# A nanobody against Methanolobus acylphosphatase

The target is an acylphosphatase from Methanolobus. Its site lies on beta strands, where hydrophobic side chains sit among polar and charged ones. All structures and binding effects here are computed, and none has been measured.

Target sequence: MSDETNSENLSAATILVKLRSPKGDFHEYASKIASQRSLKGYSQDISDGLYKVVVEGEKSSIQALIGYMEMNKTFDKSDTVAVDDVIVSWSSYSSTYSDFSVKE

Starting nanobody: QVQLVESGGGMVQPGGSLRLSCAASGFTFSDYVMSWVRRAPGKGPEWVSSILSFDDETLYADSVKGRFTISRDNAKNTLYLQMNSLKPEDTALYYCAKQGGFFNPRGGDWGQGTQVTVSS

The predicted pose of the binder on its target:
Amino acid sequence: MSDETNSENLSAATILVKLRSPKGDFHEYASKIASQRSLKGYSQDISDGLYKVVVEGEKSSIQALIGYMEMNKTFDKSDTVAVDDVIVSWSSYSSTYSDFSVKE
Amino acid sequence: QVQLVESGGGMVQPGGSLRLSCAASGFTFSDYVMSWVRRAPGKGPEWVSSILSFDDETLYADSVKGRFTISRDNAKNTLYLQMNSLKPEDTALYYCAKQGGFFNPRGGDWGQGTQVTVSS
Repeated sequence: MSDETNSENLSAATILVKLRSPKGDFHEYASKIASQRSLKGYSQDISDGLYKVVVEGEKSSIQALIGYMEMNKTFDKSDTVAVDDVIVSWSSYSSTYSDFSVKE
Repeated sequence: QVQLVESGGGMVQPGGSLRLSCAASGFTFSDYVMSWVRRAPGKGPEWVSSILSFDDETLYADSVKGRFTISRDNAKNTLYLQMNSLKPEDTALYYCAKQGGFFNPRGGDWGQGTQVTVSS
């Protein structure tokens, strides 16, 4: 499959994530999923358990990332994060990012 | 000590406009993400829009994109929501929310709300 056949499925999103507790490392969590799903963008601390994630890539991959965060609203025993709330603002793919990073 | 007071609600016909205001006090307004959340009759809370503290970046739920505009005036400690092209499904109690849980606010993080009713 060429990249050209997948361009119609590309999208972008800004996600705000509120963590319920300080358990886990959110940036490591987000980076791992983004790498596994070939998503580009960044994650950023906003304040007091609130994080921003900017991603672009395949829409299905962005939806998978959101789905993992929604699953983490139920507390797990693993090294995952404990998510309180997630909101998503969708936008158009812009090919802005070449990797997924932590923005300070 | 945190106080959020919403105003500007009312009754309008479909296609109409309203501008909501939220007067904030008891905290450093410019340091916090501010949001509008709404609760329609018989439904749970729904996030509408947020404005970030750092660069005033704005975020919208898909259902309101292109119709609603969030803004803030840090000198007046006031949050705004300009609502255009209103639809019956926009009927709800609208809350101003200080940064926190978007759907389950904790003490003082939401005001008492202002009612918006859109009916033909």

Numbering runs sequentially along each chain, without an antibody scheme. The site includes target Leu16, Ile46, Leu50, Lys52, Asp84, Asp85 and Ile87. Each step makes one replacement in a binding loop (CDR) of the nanobody and is compared with the best design so far. Only replacements that come out ahead are kept.

## CDR2 and CDR3 against the strands

What does L59S do in CDR2? It comes out far behind in the prediction. Binder Leu59 rests against target Thr14, Leu16 and Ser89, and serine is probably too small and polar to cover that surface. The variant has no reliable modelled placement.

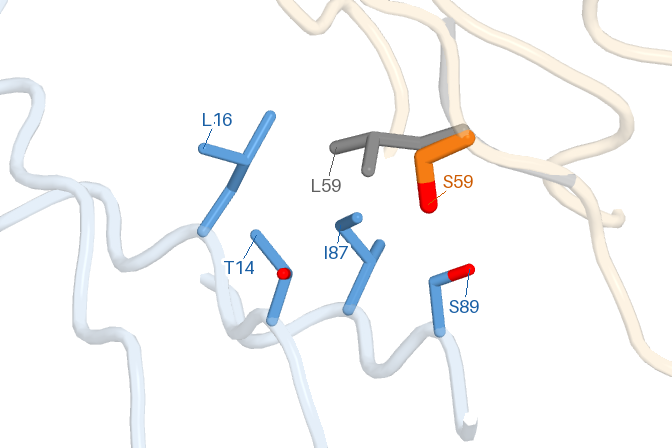
L59S overlaid on the earlier pose near target Thr14, Leu16 and Ser89, with the old side chain gray, the new one orange and target residues blue. Here and below, any dashes link polar atoms that lie close in one sampled model; the discussion ignores those that don't recur across predictions.

How does Q99T fare in CDR3? This is a much poorer predicted binder, with no dependable pose. Binder Gln99 hydrogen-bonds to target Ser47, which the shorter threonine may be unable to reach.

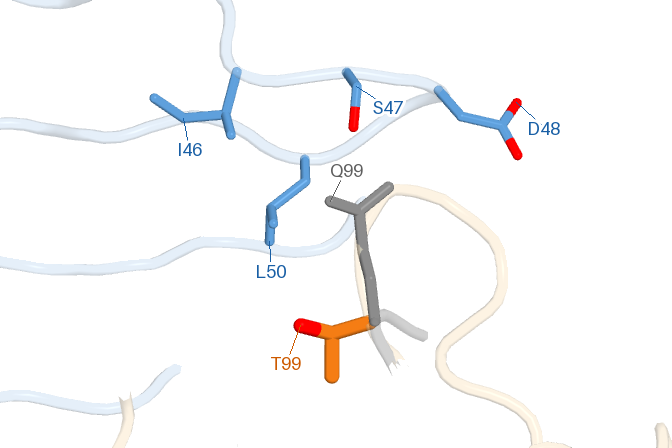
Q99T on the earlier pose, near target Ser47 and Leu50.

What about L59R in CDR2? It also falls far behind in the prediction. Its placement is uncertain, but a long, charged arginine seems a poor substitute for leucine against target Leu16.

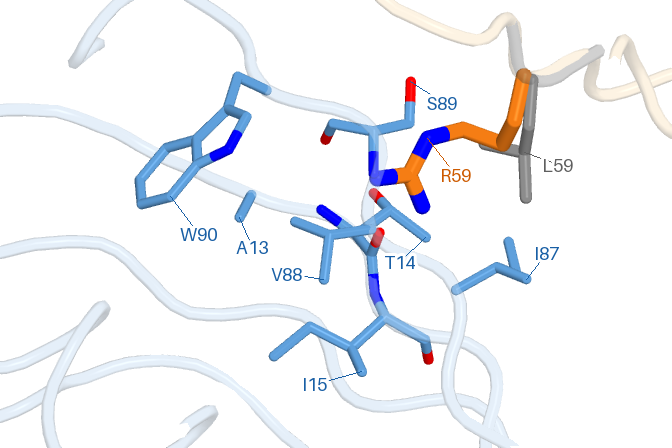
L59R on the earlier pose, near target Thr14, Ile87 and Ser89.

Does F103E suit CDR3? The result is a far poorer predicted binder. Binder Phe103 lies against target Asp85 and Ile87. Glutamate yields no trustworthy complex, plausibly because that aspartate repels its negative charge.

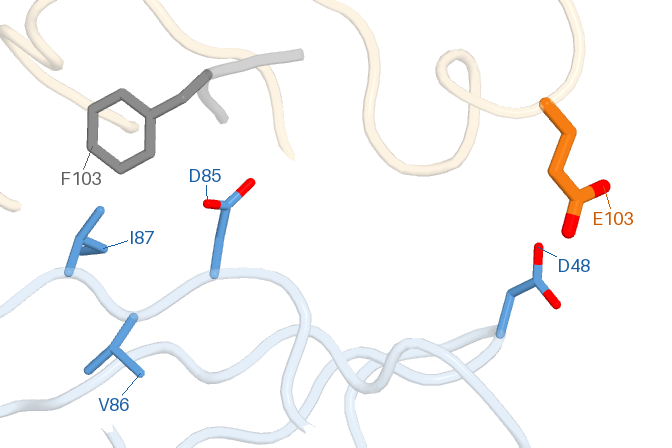
F103E on the earlier pose, near target Asp85 and Ile87.

## CDR1 and its neighbouring loops

What follows from V33L in CDR1? The design comes out behind in the prediction. Leucine touches target Leu50 as valine does, but binder Phe102 loses its contact with target Asp85. The extra bulk may nudge CDR3 aside.

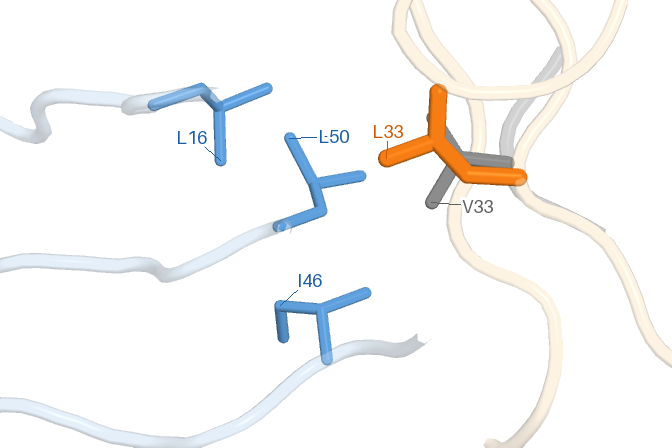
V33L with target Leu16, Ile46 and Leu50.

And V33I, at the same position? It makes a much poorer predicted binder, whose position on the target is unresolved. Isoleucine adds just one carbon to valine, suggesting a tight fit at target Leu50, though the contacts do not explain why it fares worse than leucine.

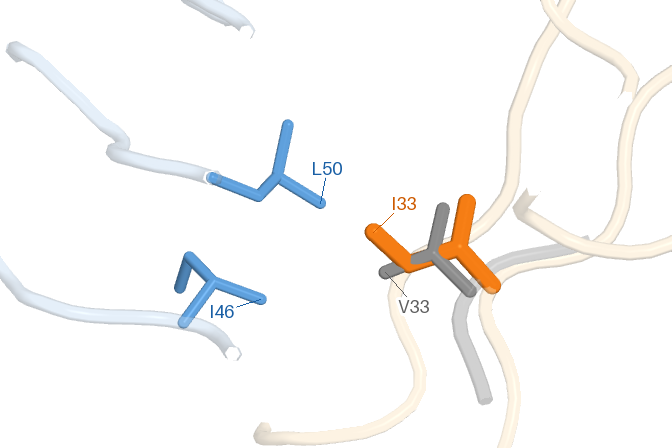
V33I with target Ile46 and Leu50.

How does CDR3 respond to G100E? The prediction puts it far behind, without a settled pose. Binder Gly100 only grazes target Lys18. Glutamate could in principle pair with lysine, but the loop may need glycine's small size or backbone freedom.

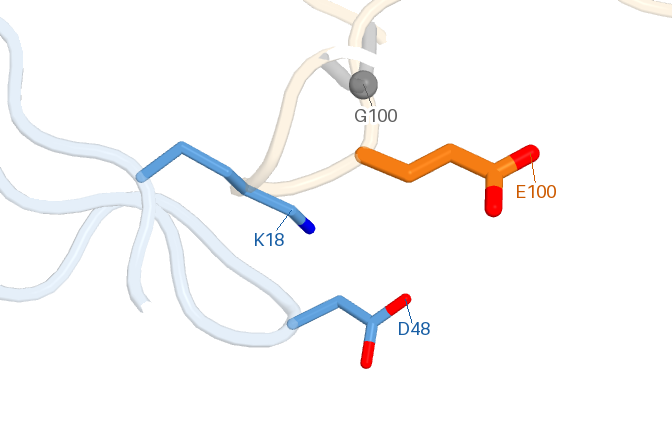
G100E on the earlier pose, near target Lys18 and Asp48.

What happens with E57V in CDR2? This step gives a far poorer predicted binder that cannot be placed reliably. Binder Glu57 forms a salt bridge with target Lys52, and losing it to uncharged valine is the likely cost.

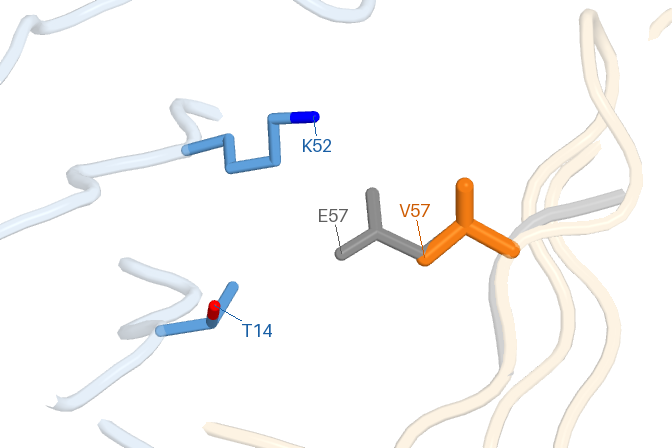
E57V on the earlier pose, near target Thr14 and Lys52.

## Around target Asp85, Leu50 and Leu16

Where does F103T in CDR3 land? It comes out ahead in the prediction and becomes the best design so far. Phenylalanine's packing against target Asp85 and Ile87 gives way to hydrogen bonds with Asp85 from threonine's backbone and side chain. Binder Asn104 also gains hydrogen bonds to target Asp84 and, through its backbone, Asp85. A small hydrogen-bond donor appears to suit this acidic patch.

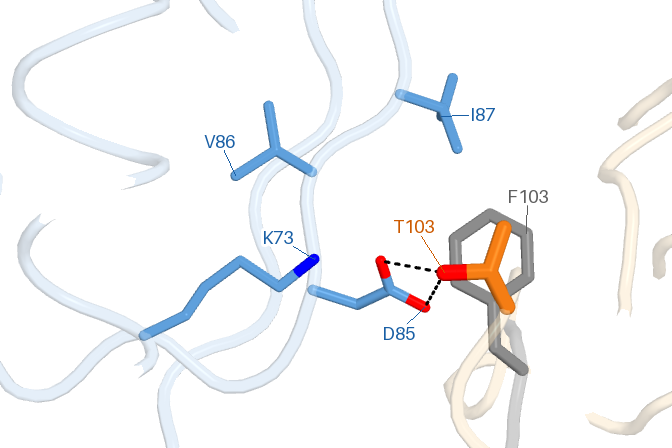
F103T with target Lys73, Asp85 and Ile87.

With binder Thr103 carried forward, what does V33F do in CDR1? It is a much poorer predicted binder, with no clear docking position. The ring probably overfills valine's space beside target Leu50, in keeping with the other enlargements there.

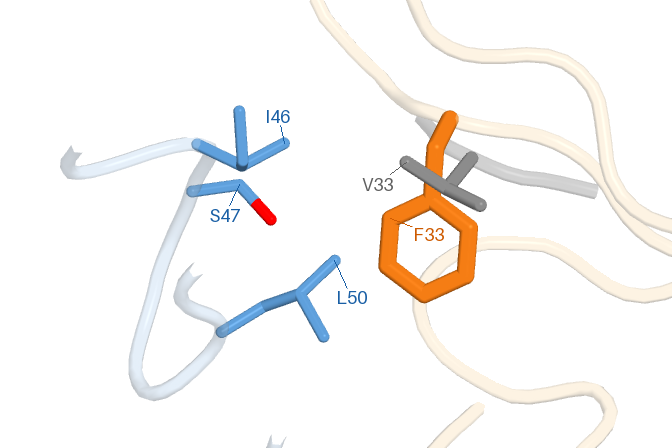
V33F with target Ile46, Ser47 and Leu50.

How does F102E in CDR3 compare? It ends far behind in the prediction. Binder Phe102 nestles among target Leu16, Leu50, Asp85 and Ile87, and its backbone hydrogen-bonds to Asp85. Glutamate gives no credible pose, probably because it brings negative charge to hydrophobic residues and another acid.

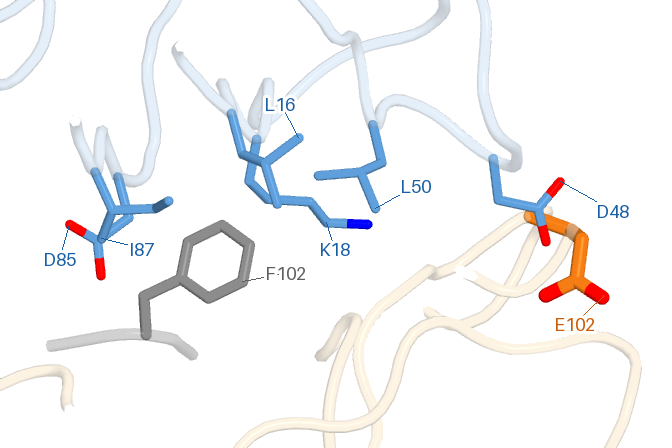
F102E on the earlier pose, near target Leu16, Leu50, Asp85 and Ile87.

What comes of T103A in CDR3? A far poorer predicted binder results, and its placement is doubtful. Alanine lacks the hydroxyl that bonds to target Asp85, so threonine's advantage seems to involve more than being smaller than phenylalanine.

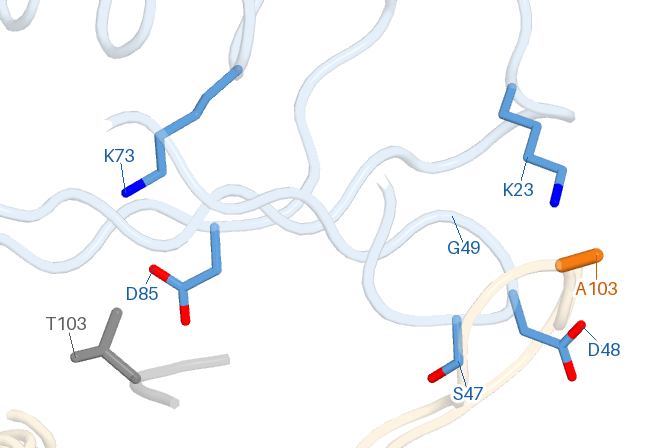
T103A on the earlier pose, near target Asp48, Lys73 and Asp85.

Back in CDR2, how does L59E do? It comes out far behind in the prediction, again without a reliable complex. Small polar, positive and negative replacements have now all trailed leucine, which points to a need for hydrophobic packing over target Thr14, Leu16 and Ser89.

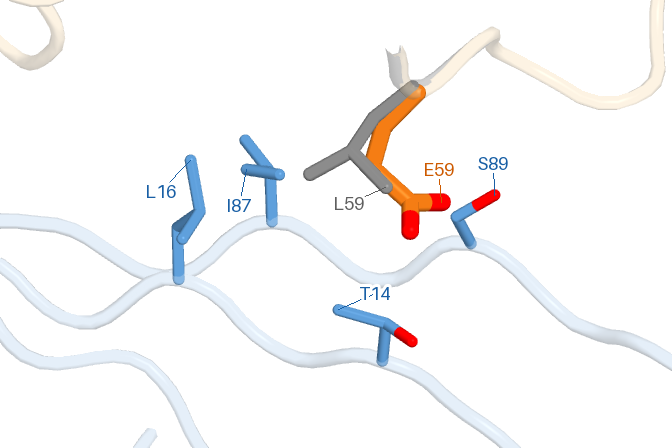
L59E on the earlier pose, near target Thr14, Leu16 and Ser89.

## Along CDR3 and CDR2

What is the effect of N104K in CDR3? It comes out about level in the prediction, so binder Asn104 stays. Asparagine's hydrogen bonds to target Asp84 and Asp85 are exchanged for a salt bridge with Asp84 and a hydrogen bond to that residue's backbone. The two arrangements appear to be worth about the same.

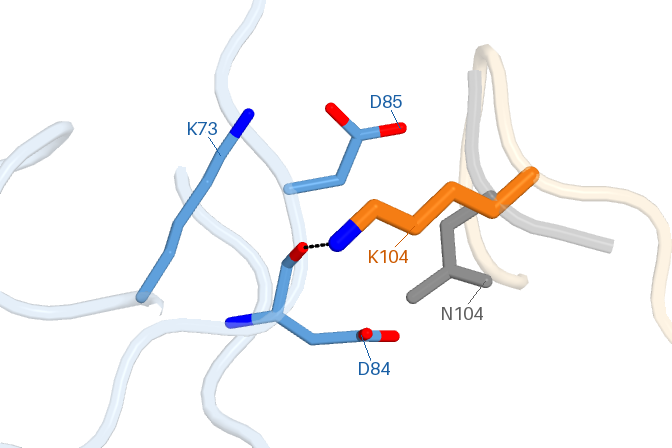
N104K with target Lys73, Asp84 and Asp85.

Does S53R suit CDR2? The variant is a much poorer predicted binder with an uncertain pose. Binder Ser53 only brushes target Ile46, so lost contacts explain little. Arginine may simply lack room.

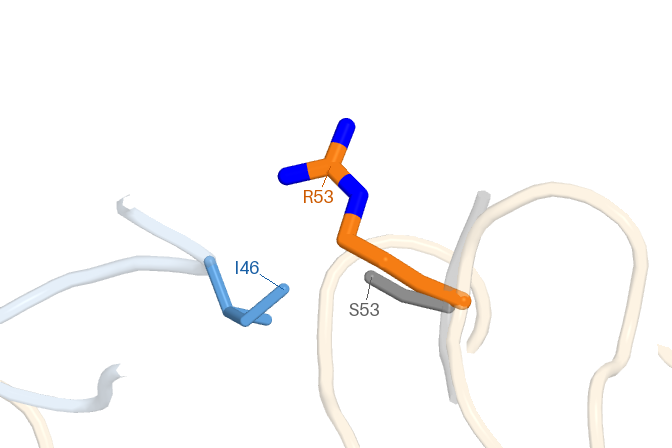
S53R on the earlier pose, near target Ile46.

What does Q99L bring to CDR3? The prediction places it far behind and finds no convincing pose. In the best design so far, binder Gln99 both hydrogen-bonds to target Ser47 and leans on target Leu50. Leucine cannot make that bond, and together with Q99T this suggests that both reach and polarity matter.

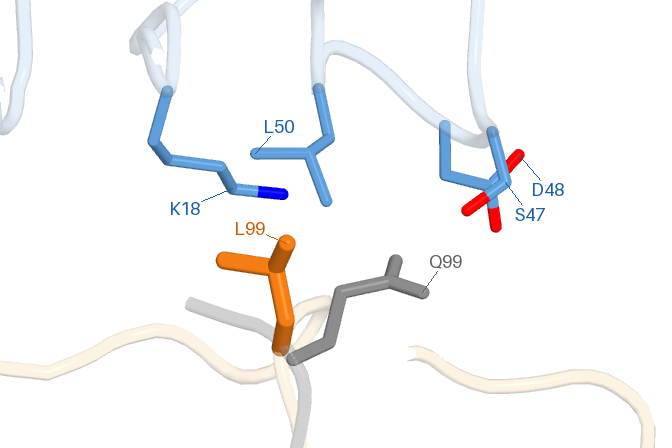
Q99L on the earlier pose, near target Ser47 and Leu50.

How about G101Q, also in CDR3? It makes a far poorer predicted binder, with no well-defined placement. Binder Gly101 hardly meets target Asp85, so the cause may be crowding or an altered loop shape.

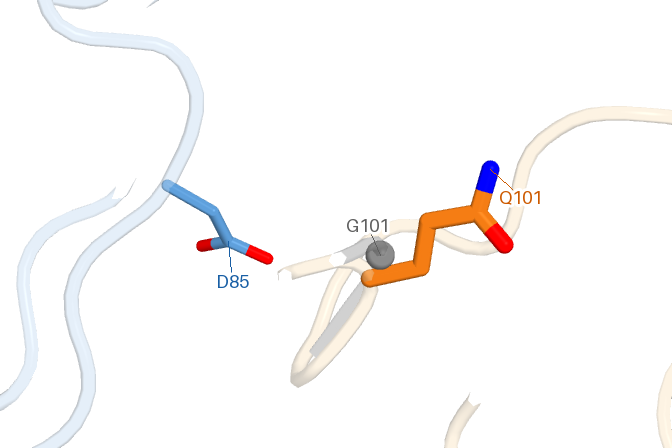
G101Q with target Asp85.

Where does F102R in CDR3 leave the design? It comes out far behind in the prediction and cannot be positioned with confidence. Arginine might pair with target Asp85, but it replaces the ring that sits among target Leu16, Leu50 and Ile87. Since both charges fare badly here, losing that hydrophobic packing is the likely shared cause.

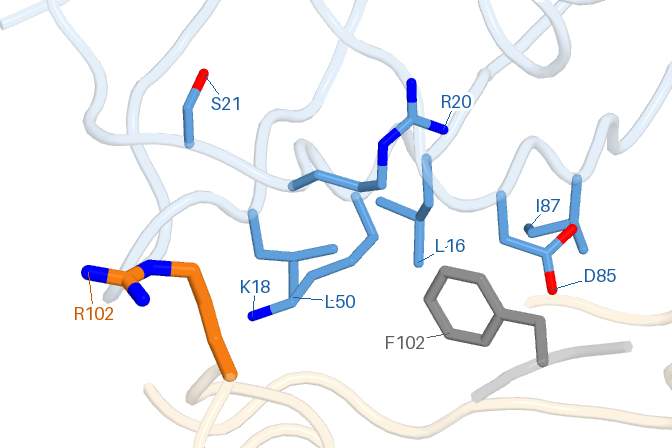
F102R on the earlier pose, near target Leu16, Leu50, Asp85 and Ile87.

How does F54E fare in CDR2? It is a better predicted binder and is kept. Binder Phe54 sits against target Ile46, whereas glutamate makes no consistent target contact. That packing seems dispensable, but the contacts do not explain the gain.

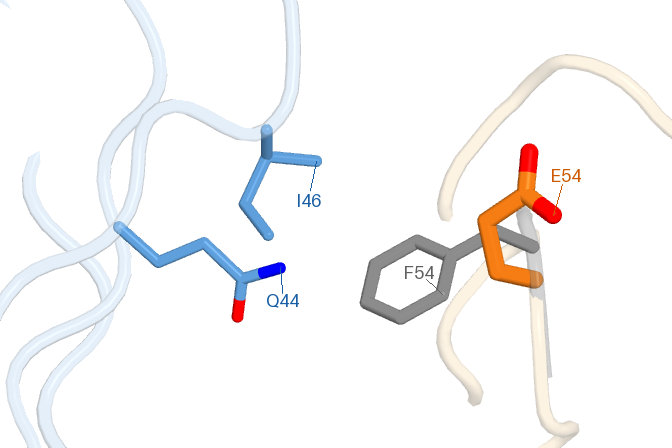
F54E with target Gln44 and Ile46.

## The whole interface

The best design overall carries F103T and F54E. It is a far better predicted binder than the starting nanobody, and its interface is modelled with confidence.

Final nanobody: QVQLVESGGGMVQPGGSLRLSCAASGFTFSDYVMSWVRRAPGKGPEWVSSILSEDDETLYADSVKGRFTISRDNAKNTLYLQMNSLKPEDTALYYCAKQGGFTNPRGGDWGQGTQVTVSS

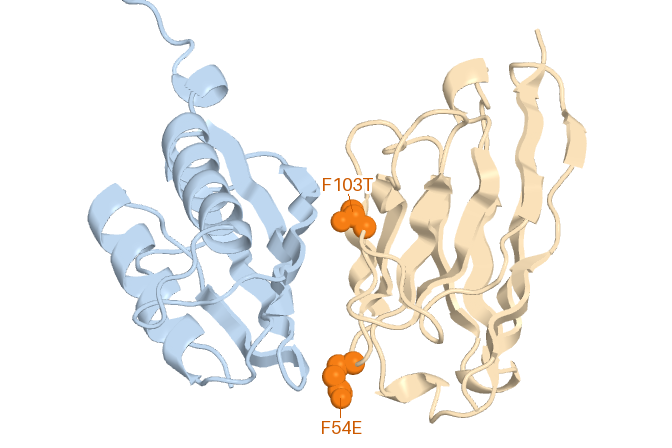
The whole final complex, with the target pale blue, the binder pale orange and the side chains changed by F54E and F103T as orange spheres.

The predictions favor a binder that covers the hydrophobic part of these strands. That means phenylalanine at binder position 102 among target Leu16, Leu50 and Ile87, leucine at 59 over target Thr14, Leu16 and Ser89, and a compact valine at 33 beside target Leu50. In the framework, binder Trp47 rests on target Ile87, while binder Tyr60 and Lys65 hydrogen-bond to target Ser89 and Trp90 respectively, though no step tests these positions.

Around that packing, the predictions favor matched polar partners: glutamate at binder position 57 for target Lys52, glutamine at 99 for target Ser47, and threonine at 103 for target Asp85. Asparagine and lysine at binder position 104 serve about equally beside target Asp84, and glutamate is preferred to phenylalanine at 54 despite having no steady partner.

The replacements to avoid in the binder, according to the predictions, are those that put charge at 59 or 102, shrink Leu59 to serine, enlarge Val33, or remove the polar contacts of Glu57, Gln99 or Thr103. Long side chains in place of Ser53, Gly100 or Gly101 are also disfavored, even though these small residues make little contact with the target.